# Editing a minibinder against bacterial ribonuclease H

Target, bacterial ribonuclease H: MNDTQLMVFTDGGCSGNPGPGGWAYLIVCESRGIIDEKWGAEQLTTNNRMELSAAVEALEAVLVDPSLRTVAITLYTDSQYVQKGITSWIHGWKRNGWKTSNKEPVKNQDLWQKLDQLANTLQVEWRWVKGHAGHEYNERVDRLTQEAIASLCNRIDRPC

Starting minibinder, 63 residues: VLDLEKIFEGSGRAWARYELRRLVRAYRRGELTRAEFRRLYARIVERVEANAREEEADIRAAQ

Co-folded model of the target and the binder:
Amino acid sequence: MNDTQLMVFTDGGCSGNPGPGGWAYLIVCESRGIIDEKWGAEQLTTNNRMELSAAVEALEAVLVDPSLRTVAITLYTDSQYVQKGITSWIHGWKRNGWKTSNKEPVKNQDLWQKLDQLANTLQVEWRWVKGHAGHEYNERVDRLTQEAIASLCNRIDRPC
Amino acid sequence: VLDLEKIFEGSGRAWARYELRRLVRAYRRGELTRAEFRRLYARIVERVEANAREEEADIRAAQ
């Protein structure tokens, strides 16, 4: 049986702006359930970078797999920053050379440009979900993100 | 239902939920006094609120 959809769940978090943070993703298909999961951590990052990183890493994982890259994706995020950026703001940024209305460089351009390329190559539907609430896969990706942050907490001079 | 979890349910709260679990565990093991627990809990809450303000500012700045 060929799956008609991948569900991608992402999460990110950071204890400061900047500060230690983590990201995670989960890729799910109906016929096999969870087919991939990954997390990463960074000592000095932001919440918005971690949310973007989760989406970029997940879509890169889909892109490099020939069996997955042609399948429609529903990507779930609780980040309004990611959702508004990829569905709205990015169009203006691409037209104006990646500047805000104040003529300042758009933050996180490296990740936004990667995400734009992935979203234009893959078939992605973006769904915003309010906060972290109750859904099995959202709870799992939250725990993976906690594991990412925990990996940084073995440093005695960098408590989480 | 206790209201304590509502402040930890927003976007990007995995770090706060982790810190809270770590703090509660330390308190239950007797590694913290009640005063220390309350102070550290308050600092987590302050950071959550600060992160929310920073995220709103980042959204405004992105436009």
């Amino acid at each position: 049986m060929n799956d008609t959809q991948l569900m991608v769940f992402t999460d990110g978090g950071c204890s400061g702006n900047p500060g230690p943070g983590g990201w995670a993703y989960l890729i799910v298909c109906e016929s096999r359930g969870i087919i991939d999961e990954k997390w990463g951590a960074e000592q000095l990052t932001t919440n918005n970078r971690m949310e973007l990183s989760a989406a970029v890493e997940a879509l890169e994982a889909v892109l490099v797999d020939p069996s997955l890259r042609t399948v429609a994706i529903t990507l779930y995020t609780d980040s309004q920053y990611v959702q508004k950026g990829i569905t709205s703001w990015i169009h203006g940024w691409k037209r104006n050379g990646w500047k805000t209305s104040n003529k300042e460089p758009v933050k996180n351009q490296d990740l936004w440009q990667k995400l734009d390329q992935l979203a234009n190559t893959l078939q992605v539907e973006w769904r915003w979900v309010k906060g972290h609430a109750g859904h099995e896969y959202n709870e799992r990706v939250d725990r993976l993100t906690q594991e990412a942050i925990a990996s940084l907490c073995n440093r005695i001079d960098r408590p989480c | 239902v206790l209201d304590l979890e509502k402040i930890f349910e927003g976007s990007g709260r995995a770090w706060a939920r982790y810190e809270l679990r770590r703090l509660v565990r330390a308190y239950r093991r007797g590694e913290l006094t009640r005063a220390e627990f309350r102070r550290l809990y308050a600092r987590i809450v302050e950071r959550v609120e600060a992160n929310a303000r920073e995220e709103e500012a980042d959204i405004r700045a992105a436009q």

In the starting complex, the binder's first loop met the target's acidic Glu51 and Asp78, and its second helix lay against the target helix carrying Asp142 and Gln146. Its third helix ran from target Ser15 and Asn17, past Asn47 and Asn48, to Trp89 and Trp93.

All structures and binding outcomes here were computed, not measured. Each trial edited the best design so far, called the parent sequence. Residues belong to the binder unless assigned to the target.

## Trial 1: Glu9Arg/Glu19Asn/Arg22Lys

Glu9 and Arg22 only grazed the target, while Glu19 hydrogen-bonded to the backbone of target Cys160. The model suggested that the edits hindered recognition, and they were dropped. Lys22 reached target Arg155 and Ile156, but Arg9 found no steady partner, and hydrogen bonds from positions 15, 19 and 55 disappeared, possibly outweighing that gain.

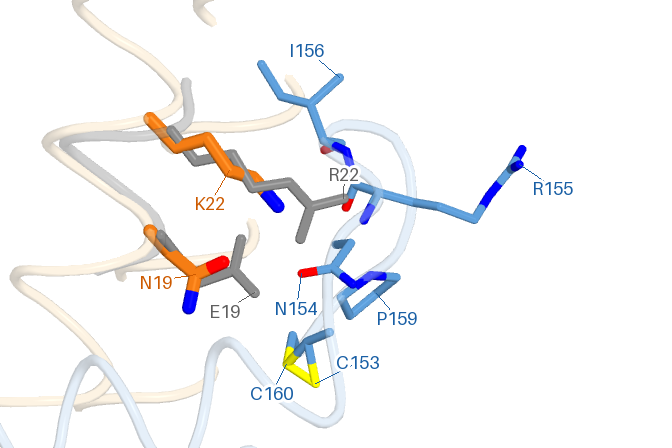
Arg22Lys and Glu19Asn near target Arg155, Ile156 and Cys160, with old side chains gray, new ones orange and target residues blue. Each close-up shows one of several predicted models, with close polar atoms joined by dashes; the text goes by what most predictions agree on, which may be fewer bonds.

## Trial 2: Asp58Glu/Ala61Tyr

On the third helix, Asp58 hydrogen-bonded to target Asn48 and formed a salt bridge with target Lys107, while Ala61 brushed target Thr100. The variant was predicted to outperform the parent sequence and replaced it. Glu58 gave up the salt bridge but bonded to target Asn17 and Asn48. Tyr61 packed against target Thr100, Glu104 and Lys107 and bonded to the backbone of target Pro105. Both longer side chains may have helped bridge the gap.

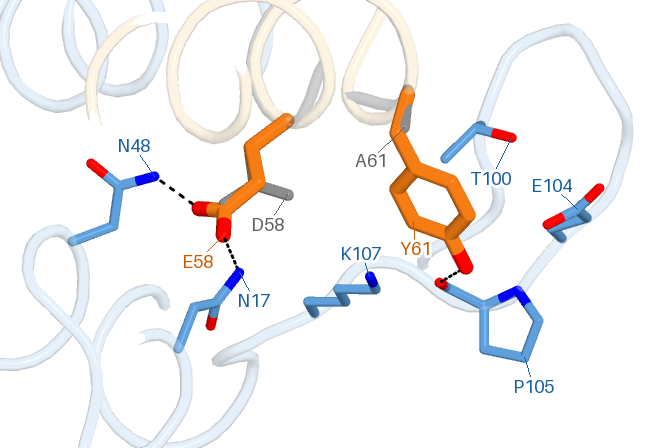
Ala61Tyr and Asp58Glu with target Asn17, Asn48, Thr100, Glu104, Pro105 and Lys107.

## Trial 3: Ser11Tyr

Ser11, in the first loop, hydrogen-bonded to target Glu51 and Asp78. Predicted engagement faded with tyrosine, so serine stayed. Tyr11 still lay against both acids, but bonded instead to target Asn48 and Ser79. A small hydroxyl side chain probably suited the carboxylates better.

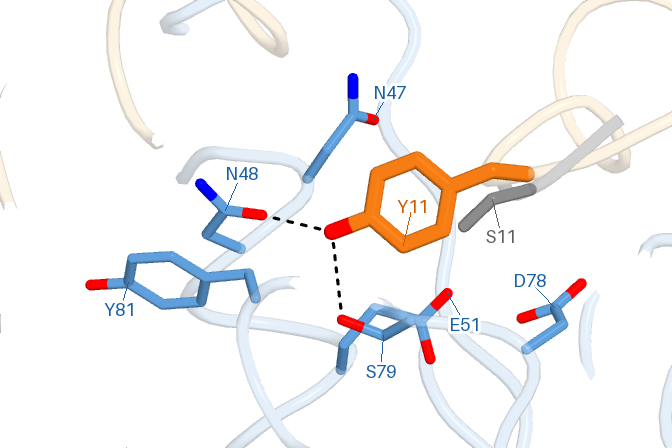
Ser11Tyr with target Asn48, Glu51, Asp78 and Ser79.

## Trial 4: Trp15Met

On the second helix, Trp15 covered target Gly13, Cys14 and Ser15 and bonded to the backbone of target Cys14. The variant was computed to bind far more loosely and was discarded. Met15 touched target Ser15, Ile149 and Cys160, while Ser11 lost its bonds to target Asp78. Losing the indole's broad face and hydrogen bond was probably costly in this setting.

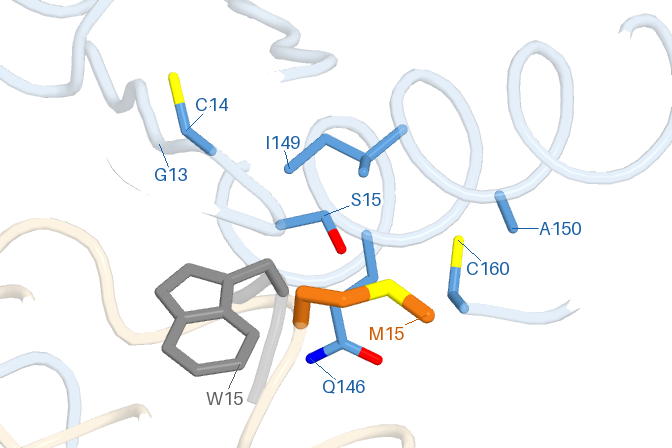
Trp15Met with target Gly13, Cys14, Ser15, Ile149 and Cys160.

## Trial 5: Glu9Asp/Gly10Asn/Glu54Ile

Glu9 shared a backbone hydrogen bond with target His132, while Gly10 and Glu54 skimmed target Asp78 and Asn17, respectively. The model suggested much poorer recognition, and none of the edits was kept. Ile54 packed against target Asn17, but Asp9 lost the backbone bond and Asn10 made no steady contact. Replacing a flexible glycine may have strained the loop, though no edit was tested alone.

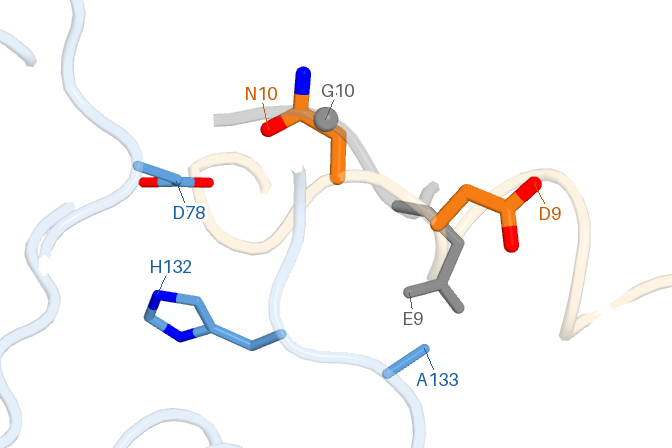
Glu9Asp and Gly10Asn near target Asp78 and His132.

## Trial 6: Trp15Met/Asn51Ser

Trp15 and the third helix's Asn51 both bonded to the backbone of target Cys14. The binder bearing these edits was predicted to fall far short of the parent sequence, which was retained. Met15 touched target Ser15 and Ile149, and Ser51 bonded to target Asn47. Serine apparently did not make up for the missing tryptophan.

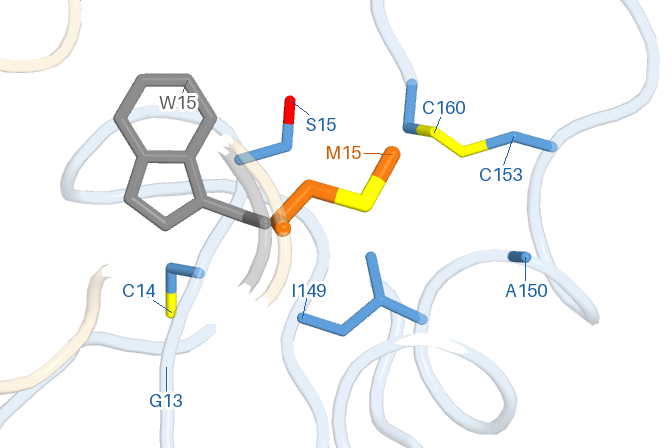
Trp15Met with target Cys14, Ser15 and Ile149.

## Trial 7: Ile59Trp

Ile59 rested against target Trp89. Predicted engagement fell sharply, and isoleucine stayed. Trp59 touched more of the target, namely Gln80, Tyr81, Lys84 and Trp89, yet Tyr61 and Gln63 each lost a hydrogen bond. The bulky ring may have displaced the end of the helix.

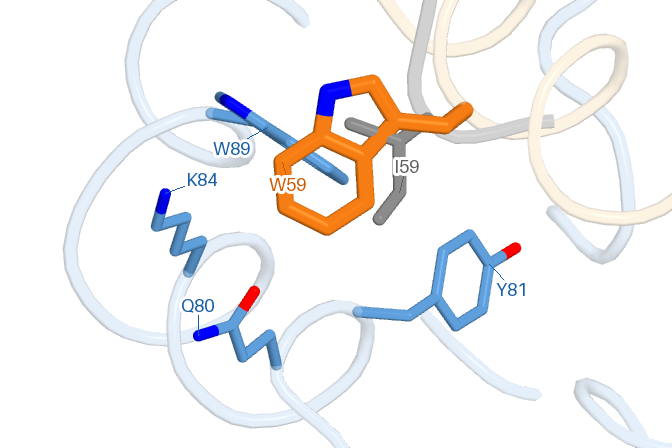
Ile59Trp with target Gln80, Tyr81, Lys84 and Trp89.

## Trial 8: Tyr18Met/Asn51Ser/Tyr61Glu

Tyr18 packed against target Gln146, Ile149 and Ala150, Asn51 bonded to target Cys14, and Tyr61 lay along the target loop around Pro105. Binding was computed to be looser, and the edits were set aside. Met18 kept some packing, Ser51 bonded to target Asn47, and Glu61 formed a salt bridge with target Lys107. That charge pair may have been a poor exchange for the ring's broad contact, although the other edits could share the blame.

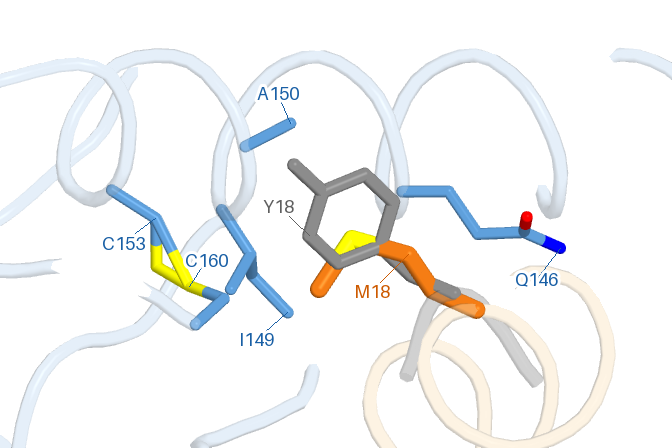
Tyr18Met with target Gln146, Ile149, Ala150 and Cys160.

## Trial 9: Trp15Met/Asn51Ser/Glu54Tyr

Trp15 and Asn51 held the backbone of target Cys14, while Glu54 made only glancing contact with target Asn17. The model suggested enhanced recognition, and all three edits entered the parent sequence. Tyr54 packed against target Asn17, Pro18 and Thr46, Ser51 bonded to target Asn17 and Asn47, and Met15 touched target Ile149 and Cys160.

Only Glu54Tyr separated this variant from that of trial 6, so the tyrosine made the difference in this background, probably by supplying a new packing surface. Whether the other two edits helped alongside it remained unknown.

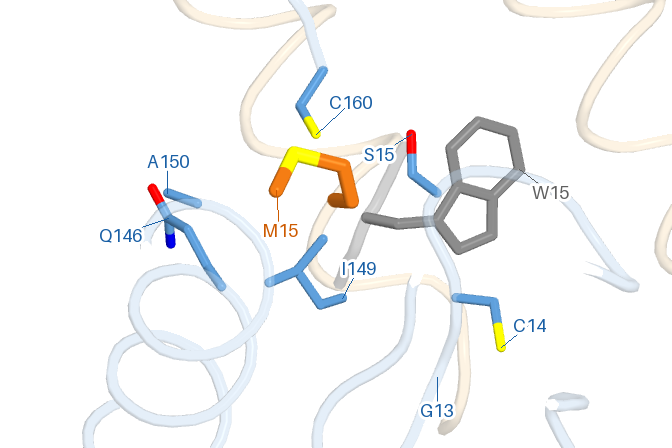
Trp15Met with target Cys14, Ser15, Ile149 and Cys160.

## Trial 10: Lys6Glu

Lys6, on the first helix, had no lasting target contact. The variant was predicted to perform like the parent sequence and was not adopted. Glu6 also stayed clear of the target, which probably explained why reversing the charge mattered little.

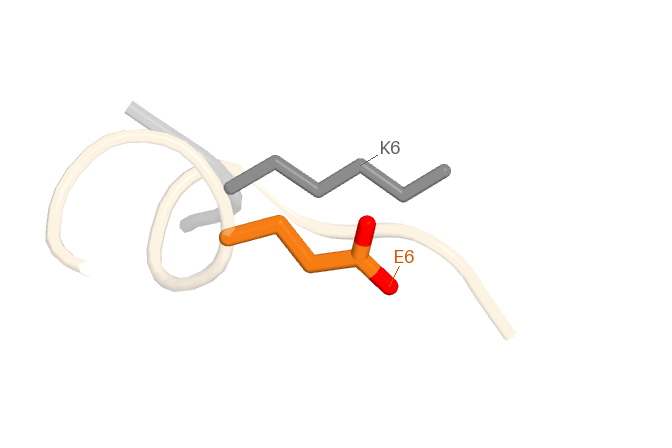
Lys6Glu, with no target residue close enough to be drawn.

## Trial 11: Arg21Pro/Glu58Val

Arg21 grazed target Gln146, while Glu58 now touched target Thr46 and bonded to target Asn48. Predicted engagement dropped steeply, and the pair was rejected. The model could not place this binder reliably, so no new contacts could be read. Proline could have disrupted the second helix, and valine cannot make glutamate's side-chain hydrogen bond.

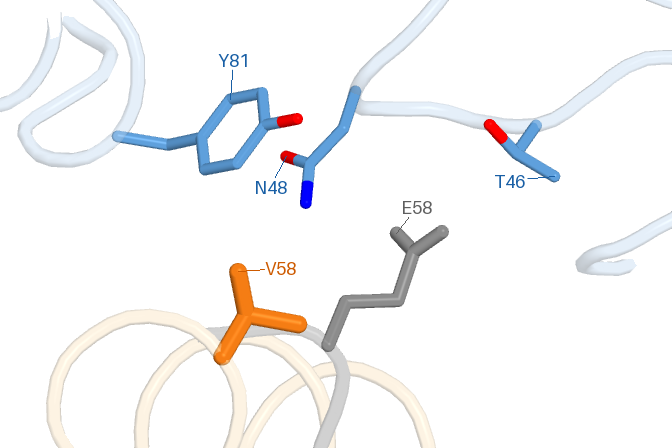
Glu58Val near target Thr46, Asn48 and Tyr81, in an uncertain placement.

## Trial 12: Tyr54Ile/Glu58Tyr/Tyr61Arg

Tyr54, Glu58 and Tyr61 lined one face of the third helix, meeting the target around Pro18, Asn48 and Pro105, respectively. The variant was computed to bind far more loosely and was not kept. Again no trustworthy binding mode emerged. Changing three contact residues together may have removed too much complementarity.

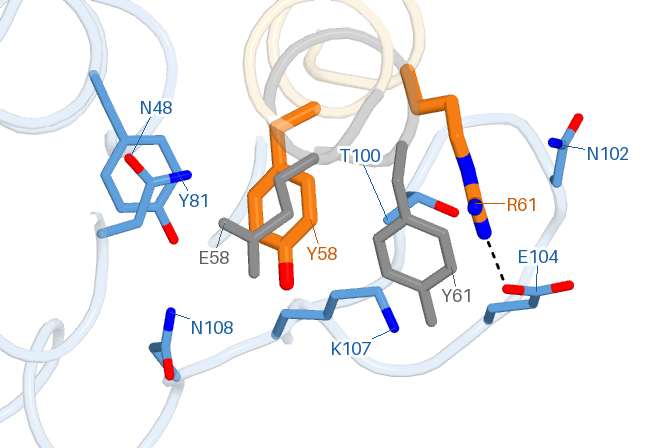
Tyr61Arg and Glu58Tyr near target Asn48, Thr100, Glu104 and Lys107, in an uncertain placement.

## Trial 13: Glu58Asp

Glu58 lay against target Thr46 and bonded to target Asn48. The model suggested that returning to aspartate hindered recognition, so glutamate remained. Asp58 kept that bond and regained the salt bridge with target Lys107, but no longer packed against target Thr46, and Glu55 lost a backbone bond to target Asn48. The extra methylene seemed to be worth more than the charge pair.

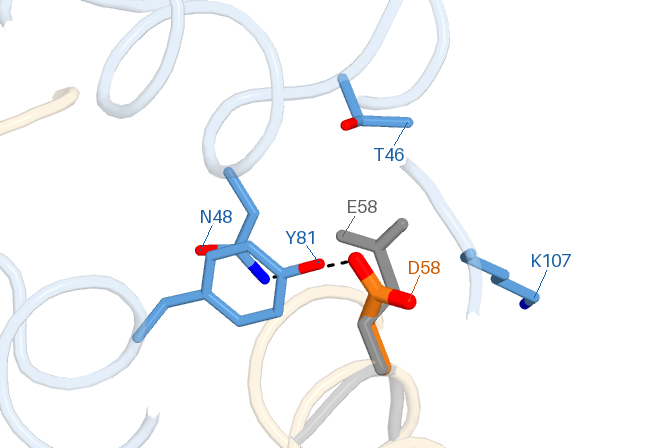
Glu58Asp with target Thr46, Asn48 and Lys107.

## Trial 14: Arg17Gly

Arg17, on the second helix, formed a salt bridge with target Asp142. The glycine variant was predicted to underperform the parent sequence and was dropped. Gly17 made no steady contact. Both the lost charge pair and glycine's low helix propensity could have contributed.

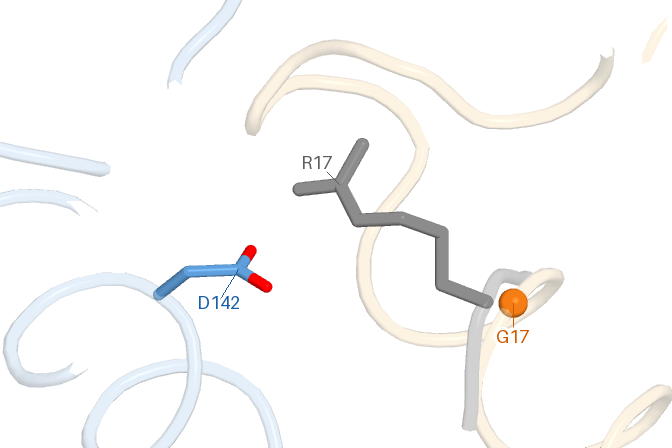
Arg17Gly with target Asp142.

## Trial 15: Ala62Gly

Ala62 nestled against target Trp89 and Trp93, and its backbone bonded to the latter. Predicted engagement faded greatly, and alanine stayed. Gly62 only brushed target Trp93 and Thr100, and neighboring Tyr61 lost part of its packing. The methyl group probably both filled the space beside the rings and steadied the helix end.

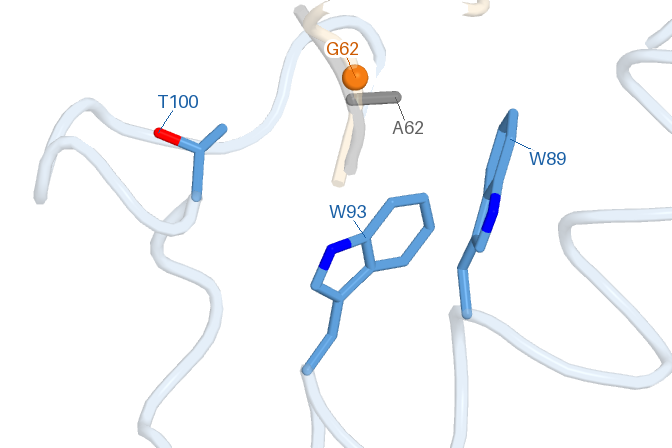
Ala62Gly with target Trp89, Trp93 and Thr100.

## Trial 16: Arg13Leu

Arg13, in the first loop, made only fleeting contact with target Asn47. The variant was computed to bind more tightly and became the parent sequence. Leu13 had no steady target contact, and although Ser11 regained packing against target Asp78, several backbone hydrogen bonds were lost. The contacts did not explain the gain.

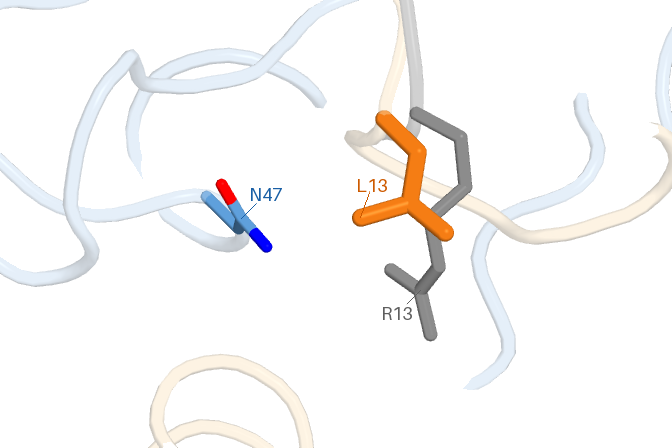
Arg13Leu near target Asn47.

## Trial 17: Gln63Ile

The terminal Gln63 packed against target Trp89 and bonded through its backbone to target Ser101. The model suggested essentially unchanged recognition, and glutamine was retained. Ile63 preserved these contacts, though Tyr61 lost some of its own. Backbone bonding probably made the side chain's identity less important.

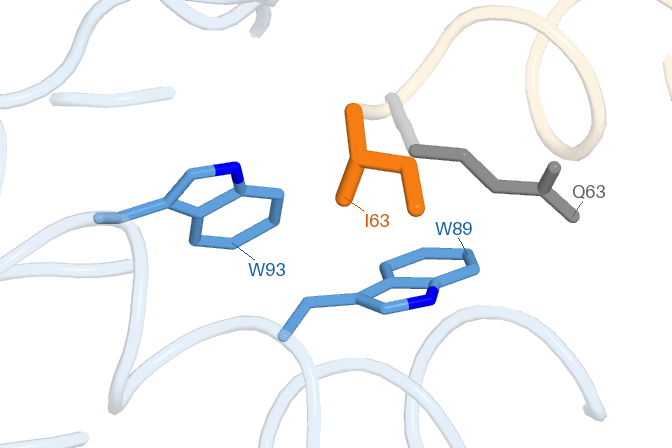
Gln63Ile with target Trp89 and Trp93.

## Trial 18: Ala14Arg/Glu19Tyr/Glu55Val

Ala14 packed against target Asp142, Thr145 and Gln146, Glu19 had no steady partner, and Glu55 bonded to target Asn47. The variant was predicted to perform far below the parent sequence and was rejected. Arg14 formed salt bridges with target Asp11, Glu51 and Asp78, Tyr19 bonded to target Ser15, and Val55 merely packed against target Asn47. Ser11 lost its bond to target Glu51, and Ser51 its bond to target Asn47. The new charge pairs may not have repaid this disturbance, though no single edit could be blamed.

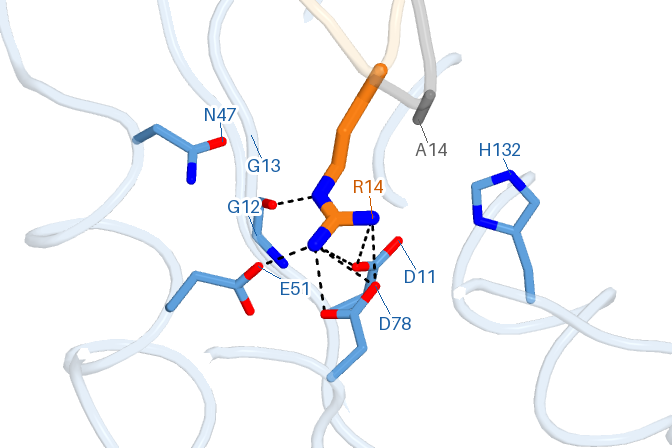
Ala14Arg with target Asp11, Glu51 and Asp78.

## The final design

The best design came from trial 16 and carried Arg13Leu/Trp15Met/Asn51Ser/Glu54Tyr/Asp58Glu/Ala61Tyr. It was predicted to bind far better than the starting design, with a confidently modelled interface.

Final sequence: VLDLEKIFEGSGLAMARYELRRLVRAYRRGELTRAEFRRLYARIVERVEASARYEEAEIRYAQ

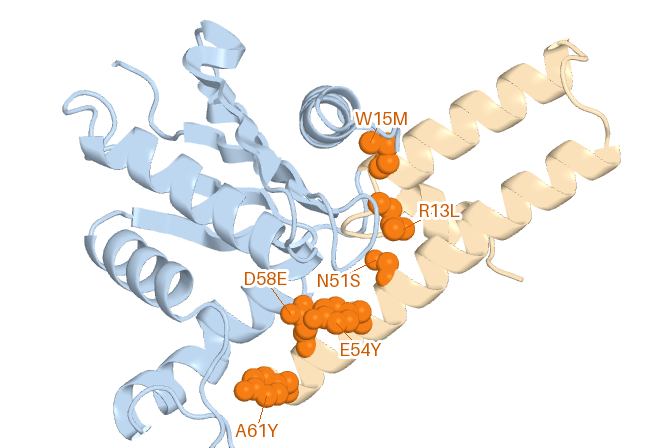
The final complex, with the target pale blue, the binder pale orange and side chains that differ from the start as orange spheres.

## What the target wants from a binder

The predictions favored a third helix with tyrosines at 54 and 61, lying against the target loops around Pro18 and Pro105. Between them, glutamate suited position 58 better than aspartate, and polar Ser51 and Glu55 met target Asn47. Beside target Trp89 and Trp93, modest nonpolar side chains were preferred, namely Ile59 and Ala62.

Elsewhere, the predictions favored a small hydroxyl at 11 for target Glu51 and Asp78, and arginine at 17 for target Asp142. Ala14, Met15 and Tyr18 packed around target Gln146, although methionine at 15 succeeded only in company with Ser51 and Tyr54. Leucine was favored at 13 for unclear reasons, and positions 6 and 63 tolerated the substitutions tried.

The predictions argued against bulky rings at 11 and 59, glycine at 17 and 62, and trading established packing or hydrogen bonds for a salt bridge.